Antibody replacements against a Bacteroidales DUF4180 protein

A lysine, flanked in sequence by a leucine and a threonine, marks this site on a DUF4180 domain-containing protein from Bacteroidales. Its side chain offers an antibody both a greasy stem and a charged tip.

Target: MKEKSIISHQADGQTFLEVLSEKQFIGSVQDALDLIGEFFGQYYDGIIIHEHSISPRFFELKTRLAGDILQKFSNYHLRLAIVGDWSKYTSHSLAAFIVESNRGRMVNFATSTEEAVALLSRFK

Starting antibody Fv: VH: QVQLVQSGAEVKKPGSSVKVSCKASGYTFNNHDIEWVRQAPGQGLEWMGIIYMILGYADYNQRFKGRVTITADESTSTAYMELSSLRSEDTAVYYCARGGYDGDSDIDLWGQGTLVTVSS VL: DIVMTQTPLSLSVTPGQPASISCRSSQSLVDSYGYTYLHWYLQKPGQSPQLLIYEVSNRFSGVPDRFSGSGSGTDFTLKISRVEAEDVGVYYCMQLSDDTVTFGQGTKLEIK

Predicted starting complex, target first:
């Protein structure tokens, strides 16, 4: 009865858990907290998810879902990467947020799992 | 008691600036973004912009390009809207409003409004 | 910019009778995931606007069930099944998509 599959990625002594699912499993702040809590007691440096796993409301900044979820990851000192196709979004606010996020290491927007691992591991 | 309380009415001369304050109480200030909407006398509602609290920046209606600045001070739970280079057509009631939370994009709470009159 | 057009701009209704307000957008408000961020507000005389309906058809907390919203794409409707005296005011539809927020020009509801 698994809703999710987990793939572990190692880079520079760091561990990133890629969470795969056919269906969306993050639609609220509580869903993000549940995901964080699911891996409680495991050693990992960050989580990689795919765009289809998170509610599209995340990418509409005025819903506040992005801000609220990212605040929770920051509070737990966890890095997040989202793998998706960002070229389809036309919002200038979202584009600016993606660019600024990718200059840091806590939240990254990547186009492949390989890029997500590279972005997350750039810093210690 | 959840509320947004705005600063009082102002009379301004053309070419000057106005800064309207919006103090939040009864909820955690950073849990909601703050939007600004104005209403000219006898007219409809016009969106001015938003400050994204957690993301740390503001976005504006292009029609106000370069004249509006929206800021927030978490320590006082107060948002501000400053409109510069005032014109007579800027005479309006200015509202602050609380934006969405946890996936909701609606505006669910409004301040009482601040009348700004621009006249020579 | 997305233009929101309301019809009628004014209504005069006998108490107890139904009322219907149309809101039309210049382009579809349905995003690529099927969401529609279309909301309805009431501004009673001398008051700030208040939320009635969010995301097309959802009543906000405390809003009577005589208010209902419907529609899709570019055409949206607010209905009041039985108008009461407290329903007097100006009704606005509002959309958000991408980086814009746009209101309709408003519909004034009065009692005959």
């Amino acid at each position: 009865m698994k809703e999710k599959s987990i793939i572990s990625h190692q880079a520079d002594g760091q561990t990133f858990l890629e969470v795969l699912s056919e269906k969306q499993f993050i639609g609220s702040v509580q869903d993000a907290l549940d995901l964080i809590g699911e891996f409680f007691g495991q050693y990992y440096d960050g989580i990689i998810i795919h765009e289809h796993s998170i509610s599209p409301r995340f990418f509409e900044l005025k819903t506040r879902l992005a801000g609220d979820i990212l605040q929770k990851f920051s509070n737990y000192h966890l890095r997040l990467a989202i793998v998706g196709d960002w070229s389809k979004y036309t919002s200038h606010s979202l584009a600016a947020f993606i660019v600024e996020s990718n200059r840091g290491r806590m939240v990254n927007f990547a186009t492949s799992t390989e890029e997500a691992v590279a972005l997350l591991s750039r810093f210690k | 008691q959840v509320q947004l309380v705005q600063s009082g009415a102002e009379v301004k001369k053309p070419g000057s600036s106005v800064k309207v304050s919006c103090k939040a109480s009864g909820y955690t200030f950073n849990n909601h973004d703050i939007e600004w909407v104005r209403q000219a006398p006898g007219q409809g509602l016009e969106w001015m912009g938003i400050i994204y609290m957690i993301l740390g920046y503001a976005d504006y209606n292009q029609r106000f390009k370069g004249r509006v600045t929206i800021t927030a001070d978490e320590s006082t739970s107060t948002a501000y809207m400053e409109l510069s280079s005032l014109r007579s057509e800027d005479t309006a009631v200015y509202y602050c409003a609380r934006g969405g939370y946890d996936g909701d994009s609606d505006i669910d709470l409004w301040g009482q409004g601040t009348l700004v009159t621009v006249s020579s | 910019d997305i233009v929101m057009t309301q019809t009628p701009l004014s209504l005069s209704v006998t108490p107890g009778q139904p009322a219907s307000i149309s809101c039309r957008s210049s382009q579809s408000l349905v995003d690529s995931y099927g969401y529609t961020y279309l909301h309805w507000y009431l501004q009673k005389p001398g008051q700030s606007p208040q939320l009635l309906i969010y995301e097309v058809s959802n009543r906000f907390s405390g809003v009577p069930d005589r208010f209902s919203g419907s529609g899709s794409g570019t055409d949206f409707t607010l209905k009041i099944s039985r108008v009461e005296a407290e329903d007097v005011g100006v009704y606005y539809c509002m959309q958000l998509s991408d980086d814009t927020v746009t209101f309709g020009q408003g519909t004034k509801l009065e009692i005959k």

All structures and binding effects here are computed rather than measured. Numbering is sequential along each chain; antibody residues carry VH or VL, and residues without a chain label are the target's. Each design modifies the incumbent, the best design so far, and is compared with it.

What do VH Y57V and VH D102W do to the starting antibody?

Result: The pair is predicted to impair binding. Originally, VH Y57 in CDR-H2 hydrogen-bonds to the S93 backbone, while VH D102 in CDR-H3 meets V29 and D68. The variant cannot be placed reliably on the target, so its contacts are unknown and either replacement could be responsible.

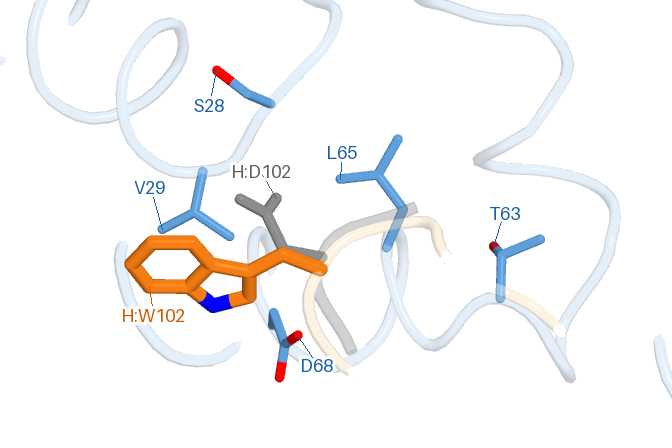
VH D102W overlaid on the earlier pose near V29 and D68, with the old side chain gray, the new one orange and target residues blue. These views use one predicted model apiece and draw its polar contacts as dashes; only those that persist from model to model count as bonds in the text.

How about VH Y52R with VH G103E?

Result: This design is expected to reduce affinity sharply. VH Y52 in CDR-H2 rests against L61 and K62 and hydrogen-bonds to that lysine, while the VH G103 backbone bonds to R57 and T63. No dependable pose emerges afterward. Arginine may repel K62, and glutamate may crowd a close backbone approach.

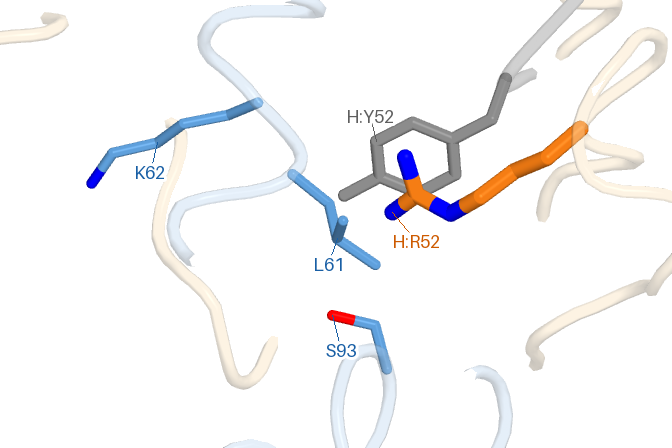
VH Y52R beside L61, K62 and S93.

What happens with two glutamates, VH N31E and VH D102E?

Result: Predicted binding is essentially unchanged, and the incumbent stays. In CDR-H1, VH E31 keeps the bond to R64, which runs through the antibody backbone and needs no particular side chain. VH E102 still meets V29 and D68 and adds L65, but loses the V29 hydrogen bond and puts negative charge near D68. These effects may cancel.

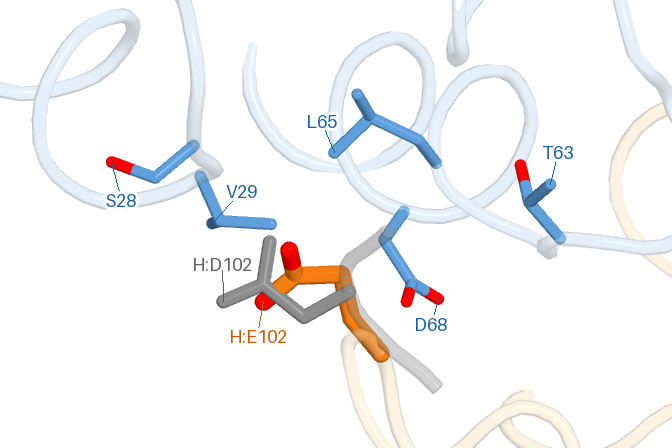
VH D102E among V29, L65 and D68.

What if two aspartates turn hydrophobic, through VH D33W and VL D99L?

Result: The replacements are predicted to impair binding severely. VH D33 in CDR-H1 forms a salt bridge with R64, and VL D99 in CDR-L3 hydrogen-bonds to S91, H92 and S93. The new complex is too uncertain to read, but neither new side chain can reproduce a carboxylate's bonding.

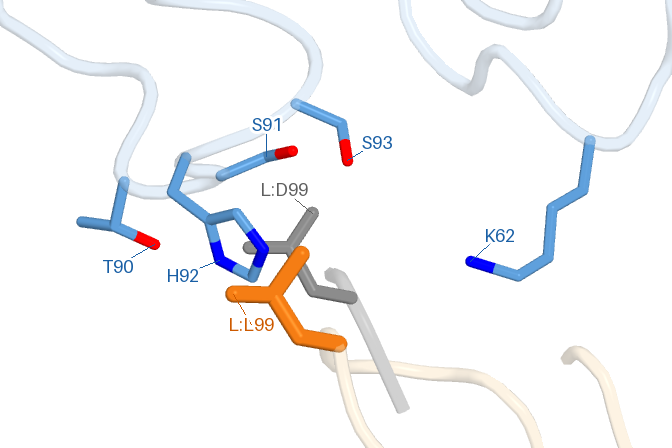
VL D99L overlaid on the earlier pose near S91, H92 and S93.

What does VH Y52I do alone?

Result: It is expected to reduce affinity greatly. Isoleucine remains hydrophobic but lacks the ring that lies against L61 and K62, along with tyrosine's hydroxyl. No trustworthy pose is available, though the outcome suggests that greasiness alone is insufficient here.

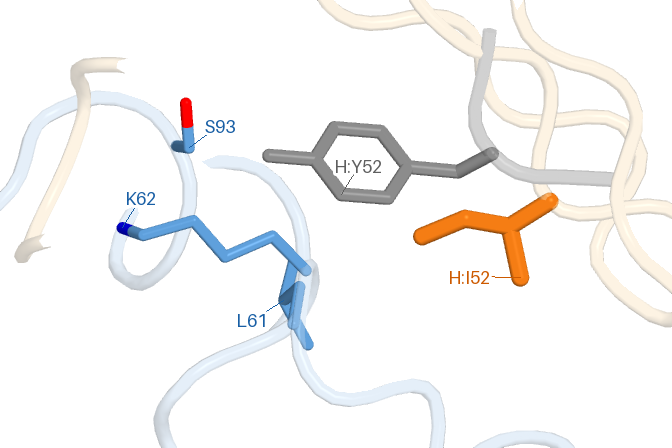
VH Y52I next to L61 and K62.

How does VH S105D fare?

Result: This replacement is predicted to impair binding heavily. The small CDR-H3 serine sits against T63. With aspartate the antibody's placement becomes uncertain, perhaps because a larger, charged group is costly to bury there.

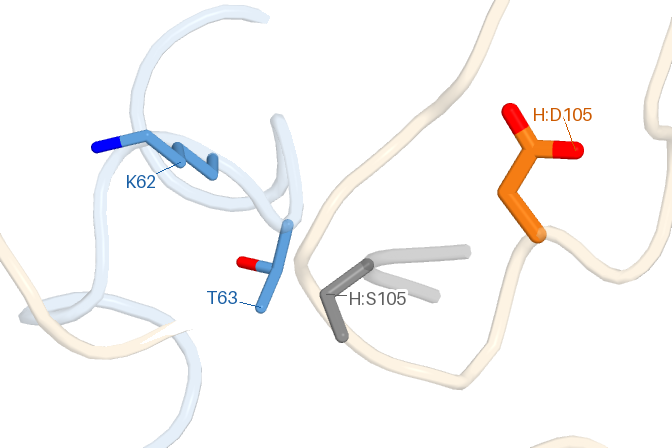
VH S105D overlaid on the earlier pose beside K62 and T63.

What comes of removing a hydroxyl with VH Y57F?

Result: The change is expected to enhance affinity, and this design becomes the incumbent. Tyrosine's bond to the S93 backbone gives way to phenylalanine packing against L61 and F97, and nearby VH L55 gains contact with G67. A plain ring probably suits this hydrophobic patch better than one with a polar tip.

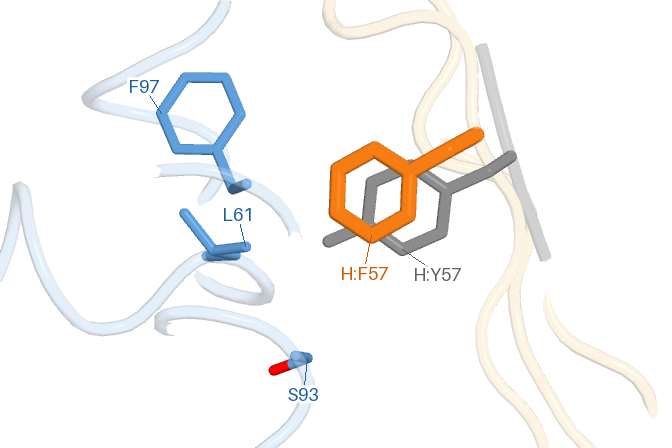
VH Y57F with L61, S93 and F97.

Where do VH D33E and VH F57N lead?

Result: Together they are predicted to impair binding substantially. Glutamate lengthens the side chain that pairs with R64, and asparagine removes the ring touching L61 and F97. Either could hurt, and there is no reliable structure to consult.

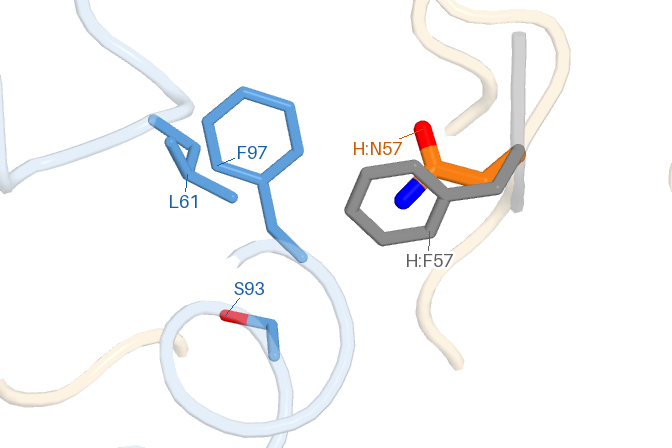
VH F57N overlaid on the earlier pose near L61 and F97.

What about VH Y52R alongside VH D104T?

Result: The combination is expected to reduce affinity steeply, and it yields no convincing pose. VH D104 only grazes T63, whereas VH Y52 engages L61 and K62. That makes the arginine the likelier cause, although this design does not isolate it.

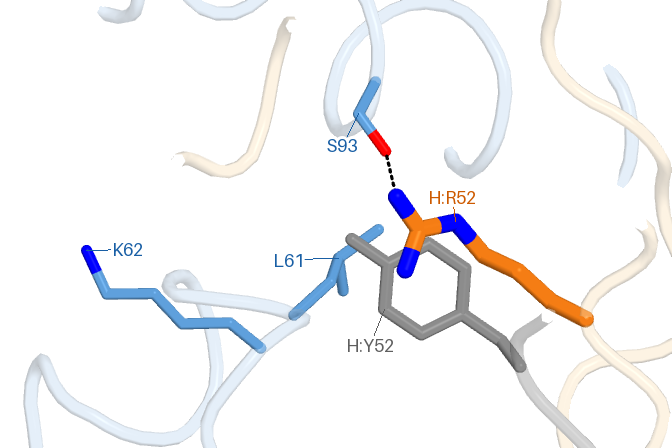
VH Y52R with L61, K62 and S93 around it.

Do VH N31P and VH D102N shift the balance?

Result: Expected affinity holds about level, so neither is kept. VH P31 only brushes R64, losing the backbone bond. VH N102 removes a negative charge near D68, but also gives up its bond there and finds no lasting partner. Both positions appear fairly tolerant.

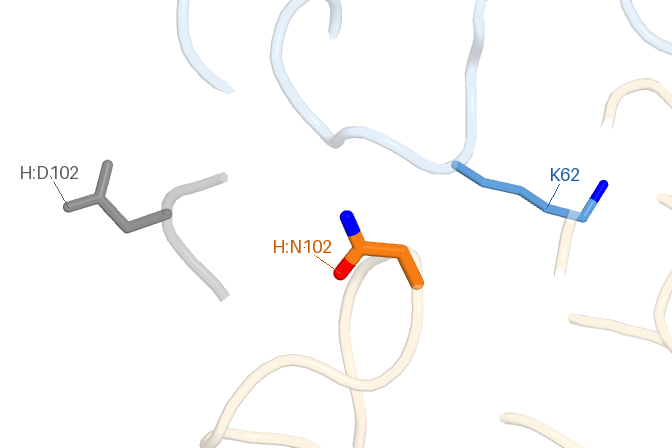
VH D102N with K62, the old antibody overlaid on the new pose.

What follows from shortening a side chain with VH L55A?

Result: Alanine is predicted to impair binding severely. The CDR-H2 leucine nestles against L61, G67 and F97. The variant has no well-defined pose, but a lone methyl group probably cannot fill that space.

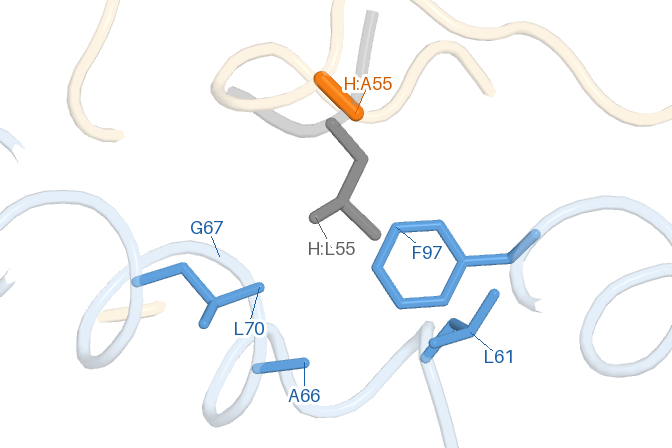
VH L55A overlaid on the earlier pose among L61, G67 and F97.

How do VL Y33E and VL V101S perform?

Result: They are predicted to improve binding, and both join the incumbent. In CDR-L1, VL Y33 leans on P56, whereas glutamate hydrogen-bonds to S55 and lies against positively charged R57. In CDR-L3, serine trades valine's packing on K62 for a hydrogen bond to it. VL S32 also gains a bond to E60. Better polar pairing may explain the gain, but neither replacement can claim it alone.

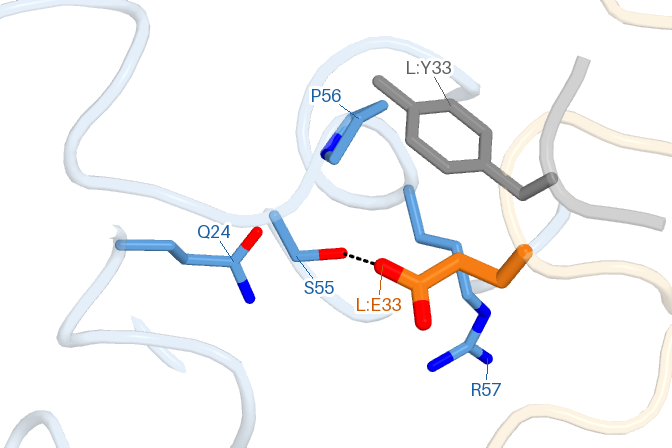
VL Y33E near S55, P56 and R57, the old antibody overlaid on the new pose.

What is the effect of VH F57Y with VL D98Y?

Result: This pair is expected to reduce affinity. VH Y57 keeps contact with A96 but loses L61 and F97. VL Y98 exchanges aspartate's contacts with E60 and L61 for a backbone bond to K62. The outcome fits the earlier preference for phenylalanine, though the VL replacement may contribute.

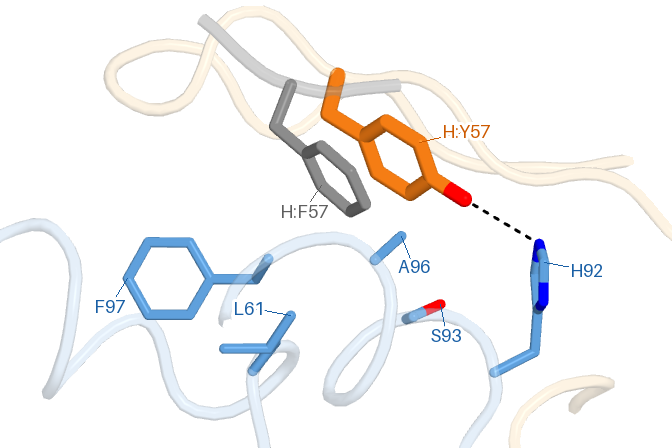
VH F57Y beside L61, A96 and F97.

And VH G100Y with VL L96S?

Result: The design is expected to enhance affinity and takes over as incumbent. Local contacts do not explain why: VH G100 skims R64 while its tyrosine replacement has no steady target partner, and VL S96 retains little of leucine's contact with K62. The benefit may be indirect, since VH N31 now bonds to Q71, VH L55 reaches L61 and VH F57 meets S93. VH D102 also no longer sits close to like-charged D68, although bonds to R64 and E60 disappear.

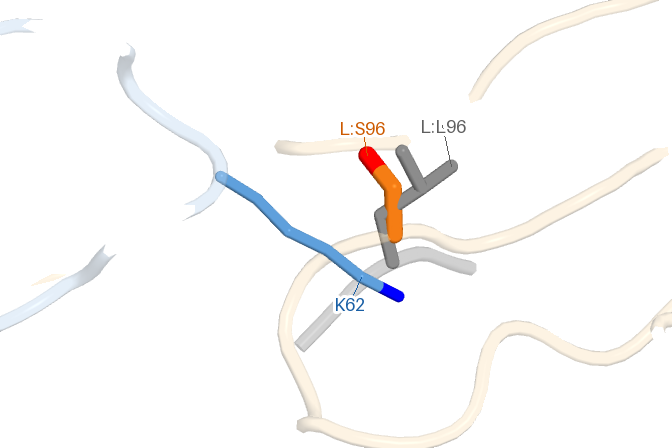
VL L96S next to K62.

What do VH Y52Q and VH F57Y do together?

Result: They are predicted to impair binding greatly, and the incumbent stands. Glutamine removes the ring against L61 and K62, while tyrosine returns a hydroxyl to the patch around F97. Both plausibly disturb packing, but the new pose is too doubtful to confirm it.

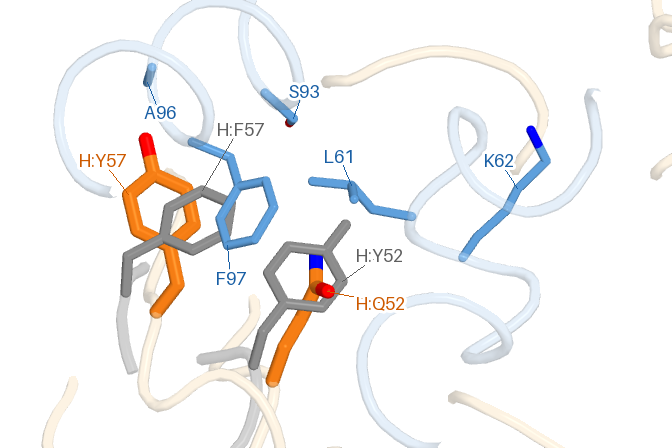
VH F57Y and VH Y52Q among L61, K62, A96 and F97.

The best design overall carries VH Y57F, VH G100Y, VL Y33E, VL L96S and VL V101S. It is predicted to improve binding greatly over the start, with moderate confidence in its modelled interface.

Final design: VH: QVQLVQSGAEVKKPGSSVKVSCKASGYTFNNHDIEWVRQAPGQGLEWMGIIYMILGFADYNQRFKGRVTITADESTSTAYMELSSLRSEDTAVYYCARGYYDGDSDIDLWGQGTLVTVSS VL: DIVMTQTPLSLSVTPGQPASISCRSSQSLVDSEGYTYLHWYLQKPGQSPQLLIYEVSNRFSGVPDRFSGSGSGTDFTLKISRVEAEDVGVYYCMQSSDDTSTFGQGTKLEIK

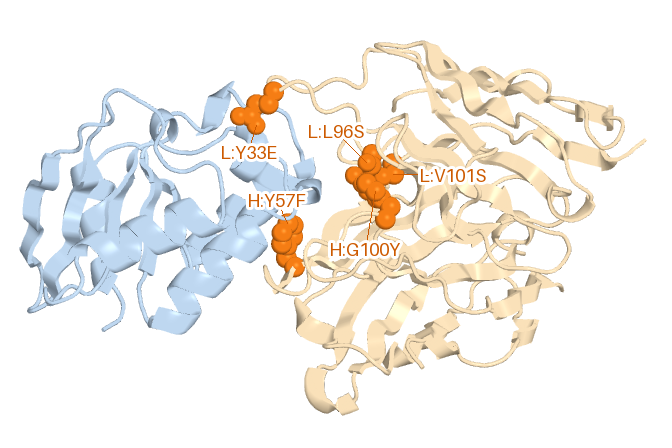
The whole final complex, with the target pale blue, the antibody pale orange and side chains that differ from the start as orange spheres.

The predictions favor a hydrophobic CDR-H2 covering L61, K62 and F97: tyrosine at VH 52, leucine at VH 55 and phenylalanine at VH 57, each supported by a single replacement. Around that core they favor polar partners, on the weaker evidence of paired replacements: VL D99 for S91 through S93, VL E33 for S55 and VL S101 for K62. VH Y100 and VL S96 are favored as a pair, while VH 31 and VH 102 allow some variety.

They argue against removing the ring at VH 52, trimming VH 55 to alanine, adding a hydroxyl at VH 57 or placing aspartate at VH 105 beside T63. VH D33 also looks safer left alone, although it is only ever replaced alongside another residue.